Engineer: The target is Arabidopsis ubiquitin-related modifier 1 homolog 2: MQFTLEFGGGLELLCDSVKIHKVNINLLNDSDILTMKDLLSWVRTNLIKERPEMFMKGDTVRPGVLVLVNDCDWELSGQLDTTLEDKDVIVFISTLHGG

The starting nanobody, numbered sequentially along its chain, is: EVQLLESGGGEVQPGGSLRLSCAASGFTFSDYSHSWYRQAPGKQREWVSTIFDSGGRAYAESVKGRFTISRDNAKNTLYLQMSSLRAEDTAVYYCAAEGDDPDLADEDDDGWKEYWGQGTLVTVKP

In silico complex, binder last:
């Protein structure tokens, strides 16, 4: 599967200031499922180069980070349980103020 | 107290096969995602494959169809079966474990853990 990952609101600074990442994550079988929880774990280890606490808390995004899947808030697709598909566009935007 | 010990590296001819193992201790193996990474001389470390705590298995494009990740939760051991090896697969291979441990979380620590092994060298001779 190929995804487009976008970081905004200053989160791109955690990823060497690269806003848009095209990534290939290939599942073993067509019946295998990749969830947003799985993707976040992979992103934290592979794309976040510094200060991961500004992006994640535990196994999910930090409060104040918006998550969009194909322009829709991930709450509409199941948050961490959202099933990802080929060519999905995932956007992470920090909305934090004062901090 | 946490240990990840890779083994199984060595020299192999192009088209050959090797099986890497990673013995884990000091944490709850089945609660973590487990990954293989590799680093060729003079290059940055590259993601190879992950088996998620849910059991899903993922691979980088460069190894898809040639490498198979697996684990044995009863033995706390992660495996990478490598076949159809090429010169560009020459690298030090590292295993890693990643996960959230809420029992270790507090106000100063979010409980996320990353553990890394010391690596095992795979050389694919020309």
């Amino acid at each position: 599967m190929q995804f487009t990952l976008e970081f905004g609101g200053g989160l791109e600074l955690l990823c060497d200031s690269v806003k848009i990442h095209k990534v290939n994550i290939n599942l073993l079988n067509d019946s295998d499922i990749l969830t947003m929880k799985d993707l976040l774990s992979w992103v934290r280890t592979n794309l976040i180069k510094e200060r991961p606490e500004m992006f994640m808390k535990g196994d999910t995004v930090r409060p104040g980070v918006l998550v969009l899947v194909n322009d829709c808030d991930w709450e509409l697709s199941g948050q961490l349980d959202t099933t990802l598909e080929d060519k999905d566009v995932i956007v992470f935007i920090s909305t934090l103020h004062g901090g | 107290e946490v240990q990840l010990l890779e083994s199984g590296g060595g020299e192999v001819q192009p088209g050959g096969s090797l099986r890497l193992s990673c013995a884990a201790s000091g944490f709850t193996f089945s609660d973590y995602s487990h990954s293989w990474y590799r680093q060729a001389p003079g290059k940055q470390r590259e993601w190879v494959s992950t088996i998620f705590d849910s059991g899903g298995r993922a691979y980088a494009e460069s190894v898809k169809g040639r490498f198979t990740i697996s684990r044995d939760n009863a033995k706390n051991t992660l495996y990478l079966q490598m076949s159809s090896l090429r010169a560009e697969d020459t690298a030090v291979y590292y295993c890693a474990a990643e996960g959230d441990d809420p029992d270790l979380a507090d106000e100063d620590d979010d409980g996320w853990k990353e553990y890394w092994g010391q690596g095992t060298l795979v050389t694919v001779k020309p």

Analyst: Every structure and change in binding here is predicted, not measured.

Engineer: Round one puts tyrosine in place of the binder's Ala58, a CDR2 residue that grazes target Ile25, Asn26 and Leu27. Should I expect that to leave binding intact, or change it?

Analyst: Expect a large change for the worse. No reliable pose emerges, perhaps because the ring has no room beside this target strand. The starting design remains the incumbent, our best so far.

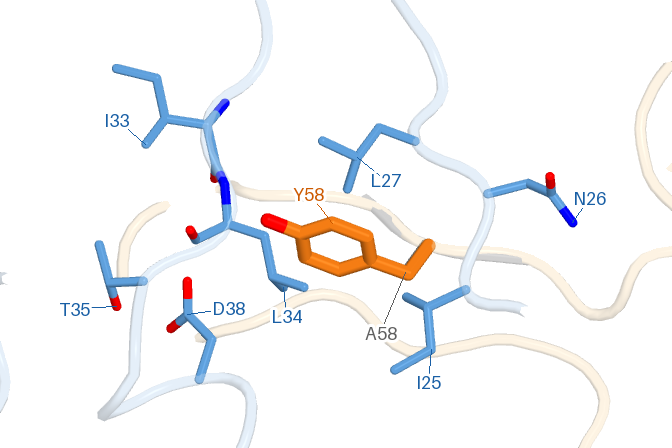
Tyrosine (orange) in place of Ala58 (gray), overlaid on the earlier pose near target Ile25, Leu27 and Leu34 (blue). Only one of the repeated predictions is pictured each time, with dashes for its possible hydrogen bonds; some don't hold up in repeat predictions, and the text doesn't count them.

Engineer: Choose one label for leucine in place of that same Ala58: beneficial, detrimental, or neutral.

Analyst: Detrimental, by prediction. Leucine rests against target Ile25, Leu27 and Leu34, while binder Glu114 loses its hydrogen bond to target Thr45. Both larger residues fare badly, which suggests that space matters more here than added hydrophobic contact.

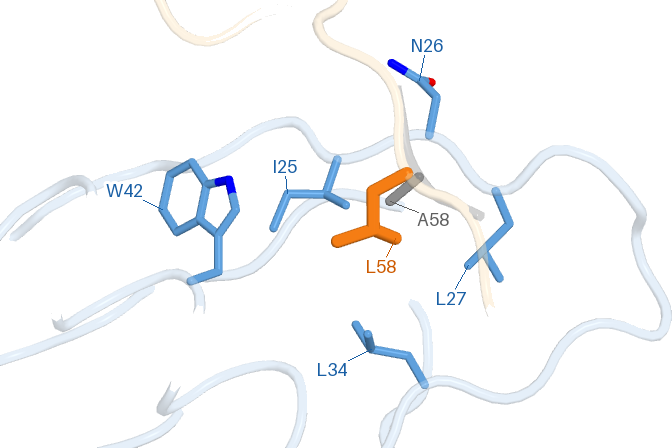
Leucine in place of Ala58, with target Ile25, Leu27 and Leu34.

Engineer: In CDR3, Asp110 forms a salt bridge with target Arg44 and touches Lys57. Does asparagine in place of Asp110 impair binding?

Analyst: No, predicted binding is left intact. Asparagine makes no lasting target contact, so the bridge seems dispensable, possibly because water competes for those charges. With no gain, the incumbent stays.

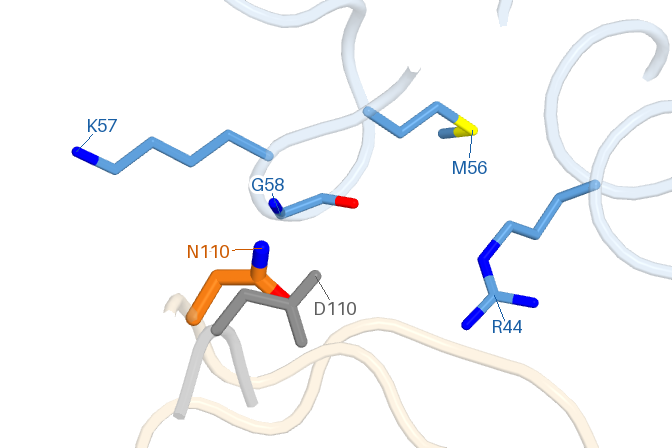
Asparagine in place of Asp110, with target Arg44 and Lys57.

Engineer: Arg57 in CDR2 lies against target Leu28, and their backbones share a hydrogen bond. Where does methionine in place of Arg57 stand relative to the incumbent?

Analyst: About level in the predictions. Both contacts persist, presumably because neither needs arginine's charge.

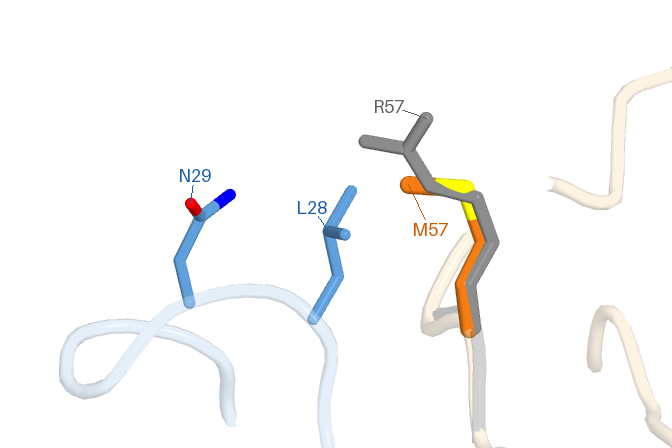
Methionine in place of Arg57, with target Leu28 and Asn29.

Engineer: Tell me if phenylalanine in place of Arg57, at that same Leu28 contact, compromises binding.

Analyst: No, modelled binding is about the same, and arginine stays. Both Leu28 contacts survive again. Binder Phe52 also reaches target Trp42, and binder Ser54 hydrogen-bonds to target Asp38, without evident benefit. Position 57 appears to work mainly through its backbone.

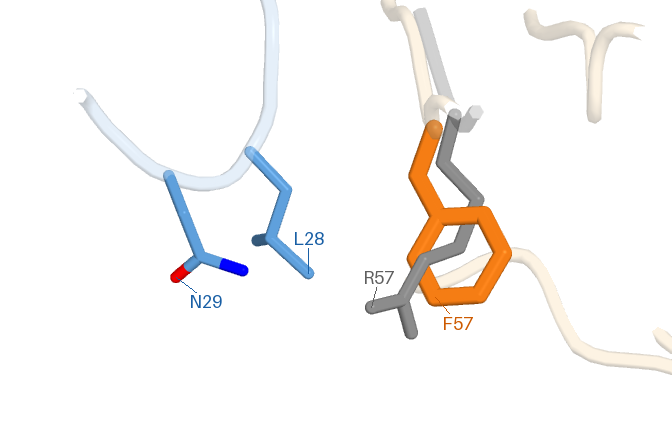
Phenylalanine in place of Arg57, with target Leu28 and Asn29.

Engineer: Phe52 in CDR2 sits against target Leu34 and Asp38. Should I expect tyrosine in place of Phe52 to preserve binding, or change it?

Analyst: Expect it to change for the worse. Tyrosine keeps those neighbours and adds target Ser41, while binder Trp47, Ser54 and Trp112 gain contacts. But in the framework, Tyr37 loses its hydrogen bond and packing with target Asn46, and Trp47 leaves target Ile25. Accommodating the hydroxyl may shift the binder at the framework's expense.

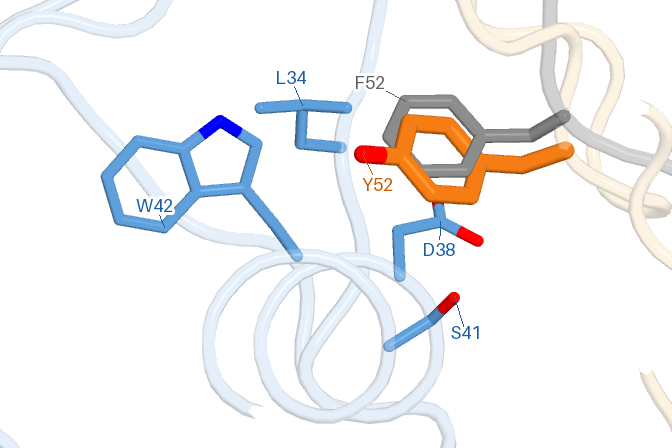
Tyrosine in place of Phe52, with target Leu34, Asp38, Ser41 and Trp42.

Engineer: This round combines arginine in place of Ser33, arginine in place of Phe52 and tyrosine in place of Arg57. Ser33, in CDR1, brushes target Ser41; the other two meet target Leu34, Asp38 and Leu28 as before. Beneficial, detrimental, or neutral?

Analyst: Strongly detrimental in the prediction, with no trustworthy pose. Putting a charge against target Leu34 could be costly, but the three edits cannot be separated.

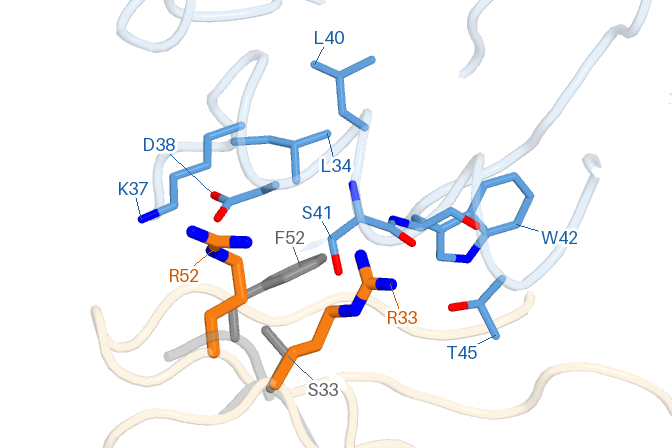
Arginines in place of Phe52 and Ser33, overlaid on the earlier pose near target Leu34, Asp38 and Ser41.

Engineer: Glu98 in CDR3 only skims target Ser41 and Thr45. Does phenylalanine in place of Glu98 impair binding?

Analyst: No, computed binding holds about steady, and the edit is not kept. The ring settles on target Thr45, while binder Trp47 loses target Ile25 and binder Glu114 loses its bond to Thr45. The gain and losses may cancel.

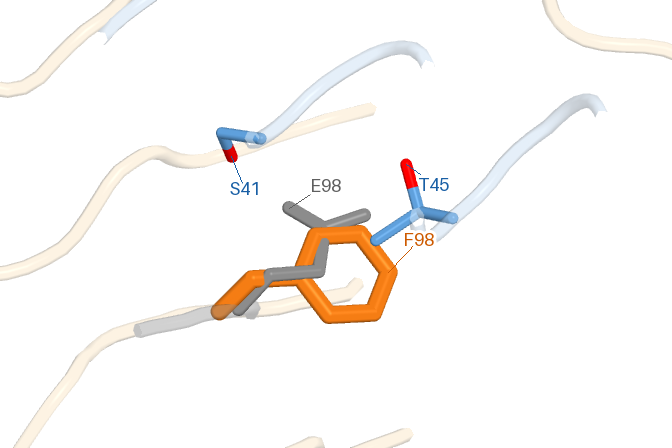
Phenylalanine in place of Glu98, with target Ser41 and Thr45.

Engineer: Now take methionine in place of Phe52, glycine in place of Ser54 and proline in place of Asp100. Phe52 meets target Leu34 and Asp38, Ser54 grazes Asp38, and Asp100 in CDR3 lies on target Gly58 and Asp59. Where does this variant stand?

Analyst: Far behind the incumbent, as predicted binding goes. Its placement is too uncertain to give contacts. Losing the aromatic ring or altering the flexibility of two loops might be responsible.

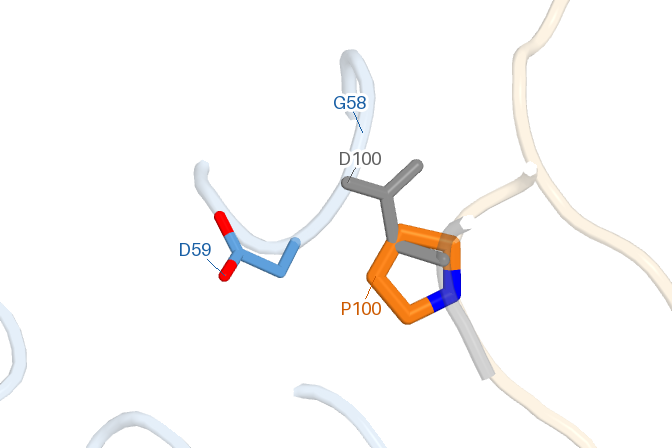
Proline in place of Asp100, overlaid on the earlier pose near target Gly58 and Asp59.

Engineer: Consider arginine in place of Phe52, histidine in place of Ser54 and glutamate in place of Asp110. The first two sit by target Asp38, and the third bridges to target Arg44. Tell me if that compromises binding.

Analyst: Yes, predicted binding is severely compromised, and there is no dependable pose. Every variant lacking Phe52 has fallen behind, which makes its loss a suspect, though this round does not isolate it.

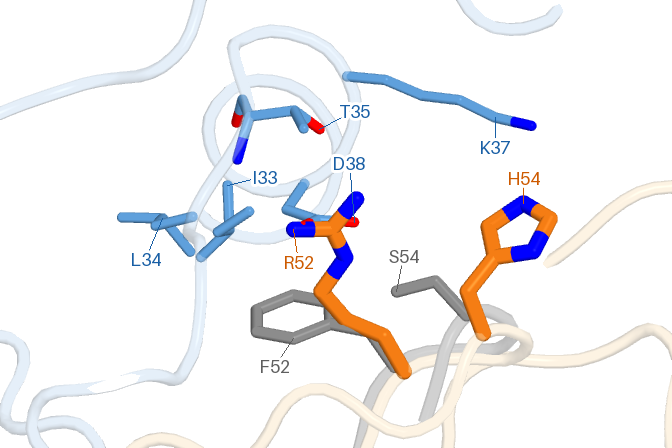
Arginine in place of Phe52 and histidine in place of Ser54, overlaid on the earlier pose near target Leu34, Lys37 and Asp38.

Engineer: Should I expect glycine in place of Ser33, which just reaches target Ser41, to change binding?

Analyst: Expect it to stay intact. Glycine has no persistent target contact, so the serine's light touch probably contributes little. The incumbent is still the starting design.

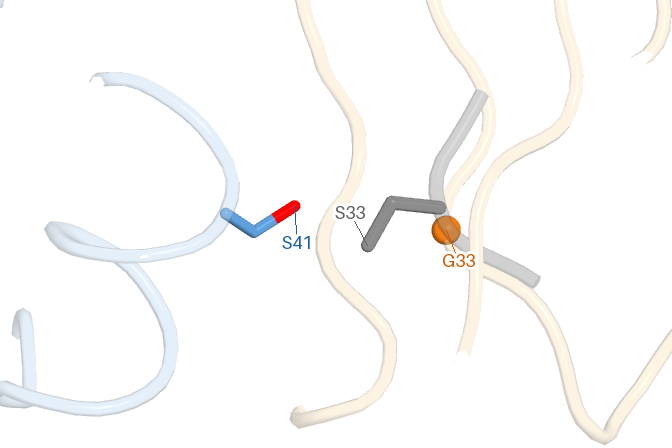
Glycine in place of Ser33, with target Ser41.

Engineer: Next come tyrosine in place of Arg57, tryptophan in place of Asp109 and threonine in place of Trp112. Arg57 pairs with target Leu28; in CDR3, Asp109 has no regular partner and Trp112 rests on target Ser41 and Arg44. Which label fits?

Analyst: Detrimental, by a wide predicted margin, with no credible pose. Since position 57 tolerates phenylalanine, I suspect the CDR3 edits, particularly the loss of Trp112's broad ring, but that is an inference.

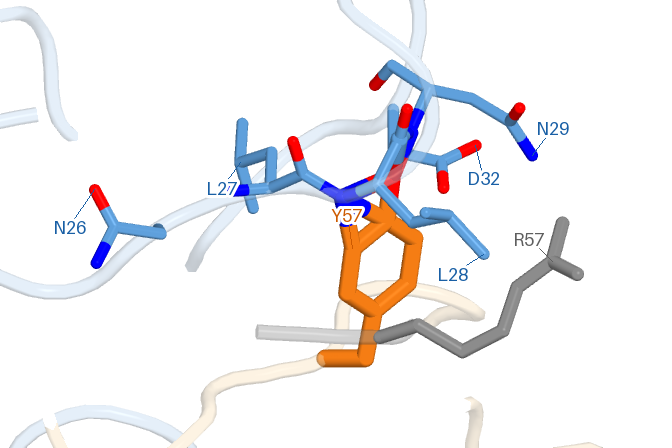
Tyrosine in place of Arg57, with target Leu28, Asn29 and Asp32.

Engineer: Binder Asp100 touches target Gly58 and Asp59, bringing two negative charges close. Does tyrosine in place of Asp100 impair binding?

Analyst: No, it improves predicted binding, and this variant becomes the incumbent. Tyrosine covers the same two residues, likely relieving repulsion while preserving packing. Binder Ser54 gains a hydrogen bond to target Asp38, and binder Glu114 loses its bond to target Thr45, which therefore looks unnecessary.

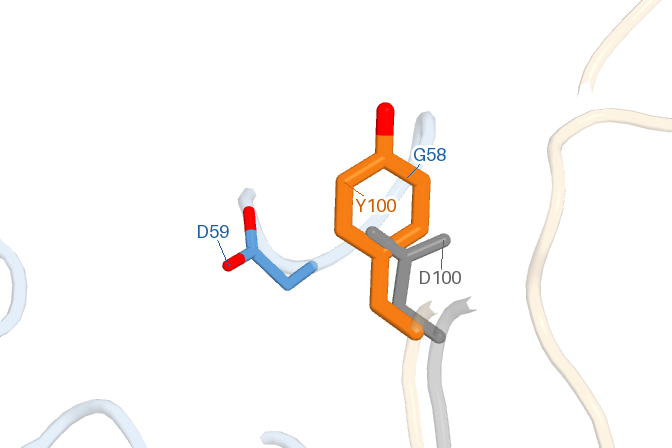
Tyrosine in place of Asp100, with target Gly58 and Asp59.

Engineer: On that incumbent, put isoleucine in place of Asp31, arginine in place of Ser54 and serine in place of Glu98. Asp31 in CDR1 has no stable contact, Ser54 bonds to target Asp38, and Glu98 skims target Ser41 and Thr45. Where does this stand?

Analyst: Ahead in the predictions, so all three edits carry forward. Arg54 forms a salt bridge with target Asp81, despite approaching the target's positive Lys37, and binder Trp112 gains target Met56. Ile31 and Ser98 engage no more than their predecessors. The bridge may help, as may shedding two negative charges, but no single edit can take the credit.

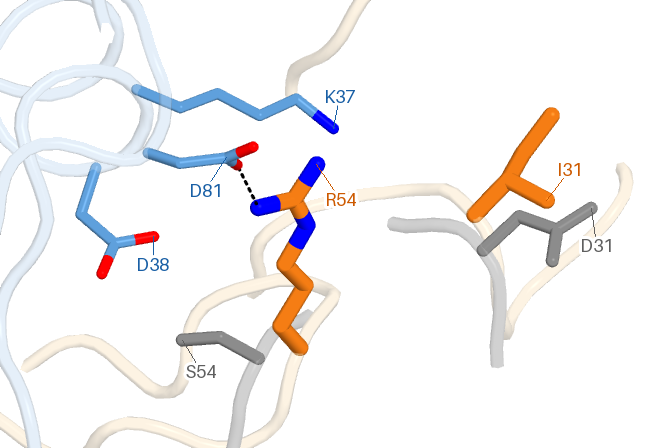
Arginine in place of Ser54 and isoleucine in place of Asp31, with target Lys37, Asp38 and Asp81.

Engineer: Gly56 in CDR2 makes only glancing contact with target Ile33. Tell me if valine in place of Gly56 compromises binding.

Analyst: It doesn't; it strengthens modelled binding and joins the incumbent. Valine leans on target Asp32. Binder Arg54 leaves target Asp81 and Lys37 for a salt bridge with Asp38 and a hydrogen bond to the Ile33 backbone, and binder Tyr37 gains target Thr45. Valine may both add surface and steady the loop.

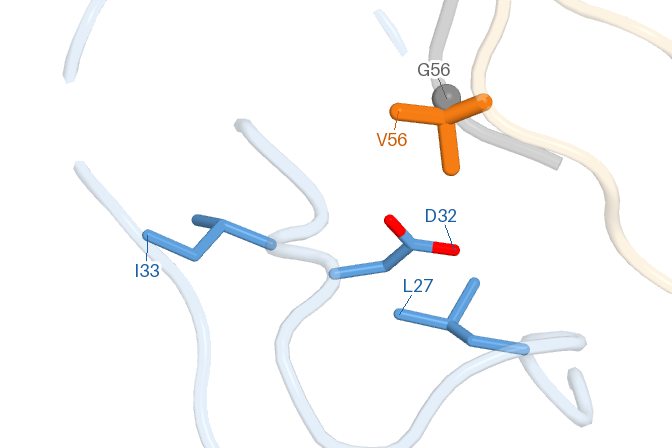
Valine in place of Gly56, with target Leu27, Asp32 and Ile33.

Engineer: Take leucine in place of Arg57, glutamine in place of Asp110 and serine in place of Trp112. Arg57 still pairs with target Leu28. Asp110 bridges to target Arg44 and bonds to the Gly58 backbone, while Trp112 spans target Ser41, Arg44, Met56 and Asp59. Should I expect binding to hold, or change?

Analyst: Expect a change for the worse, so the incumbent stays. Leu57 keeps the Leu28 contacts, but Gln110 touches only target Lys57, and Ser112 just hydrogen-bonds to the target's Gly58 backbone. Binder Glu114 picks up target Arg44, and binder Trp116 meets target Thr45. Earlier single edits at 57 and 110 are neutral, so losing the tryptophan is the likeliest cause, though it is never changed alone.

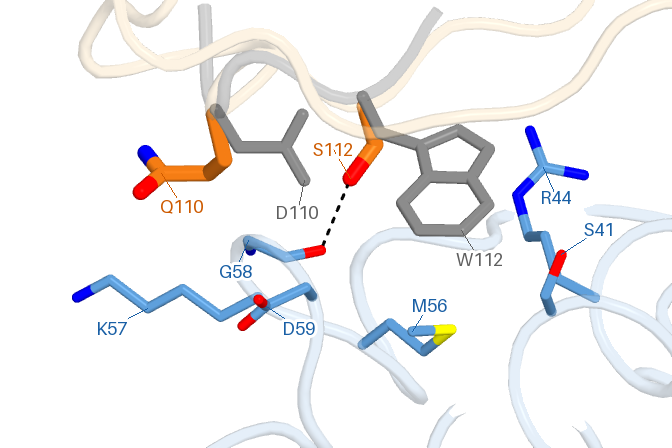
Serine in place of Trp112 and glutamine in place of Asp110, with target Ser41, Arg44, Lys57 and Gly58.

Engineer: Which design is best overall?

Analyst: The incumbent carrying Ile31, Arg54, Val56, Ser98 and Tyr100, predicted to bind far better than the start: EVQLLESGGGEVQPGGSLRLSCAASGFTFSIYSHSWYRQAPGKQREWVSTIFDRGVRAYAESVKGRFTISRDNAKNTLYLQMSSLRAEDTAVYYCAASGYDPDLADEDDDGWKEYWGQGTLVTVKP

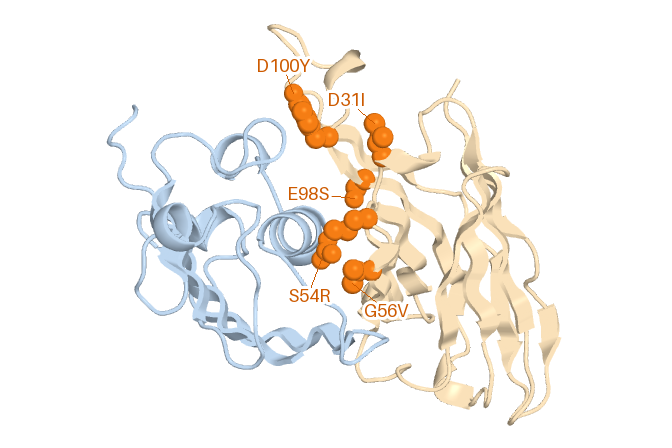
The final complex, with the target pale blue, the binder pale orange and side chains that differ from the start as orange spheres.

Engineer: What does this target want from a binder?

Analyst: The predictions favor backbone pairing of binder residues 57 and 59 with target Leu28 and Asn26, with a small alanine between them. They favor phenylalanine at 52 against target Leu34 and Asp38, and probably tryptophan at 112 across target Ser41, Arg44 and Met56. In the framework, Trp47 meets target Ile25 and Trp42, and Tyr37 meets target Thr45 and Asn46. CDR2's Asp53 pairs with target Lys37. Those three binder residues are never varied.

Around that core, the predictions favor uncharged tyrosine at 100 beside target Asp59 and valine at 56 against target Asp32. Arginine at 54 suits target Asp38, though its own contribution is uncertain. Binder positions 33, 57, 98 and 110 tolerate the single edits tried. The things to avoid are bulk at 58, even an added hydroxyl at 52, a negative charge at 100 and, less certainly, a small side chain at 112.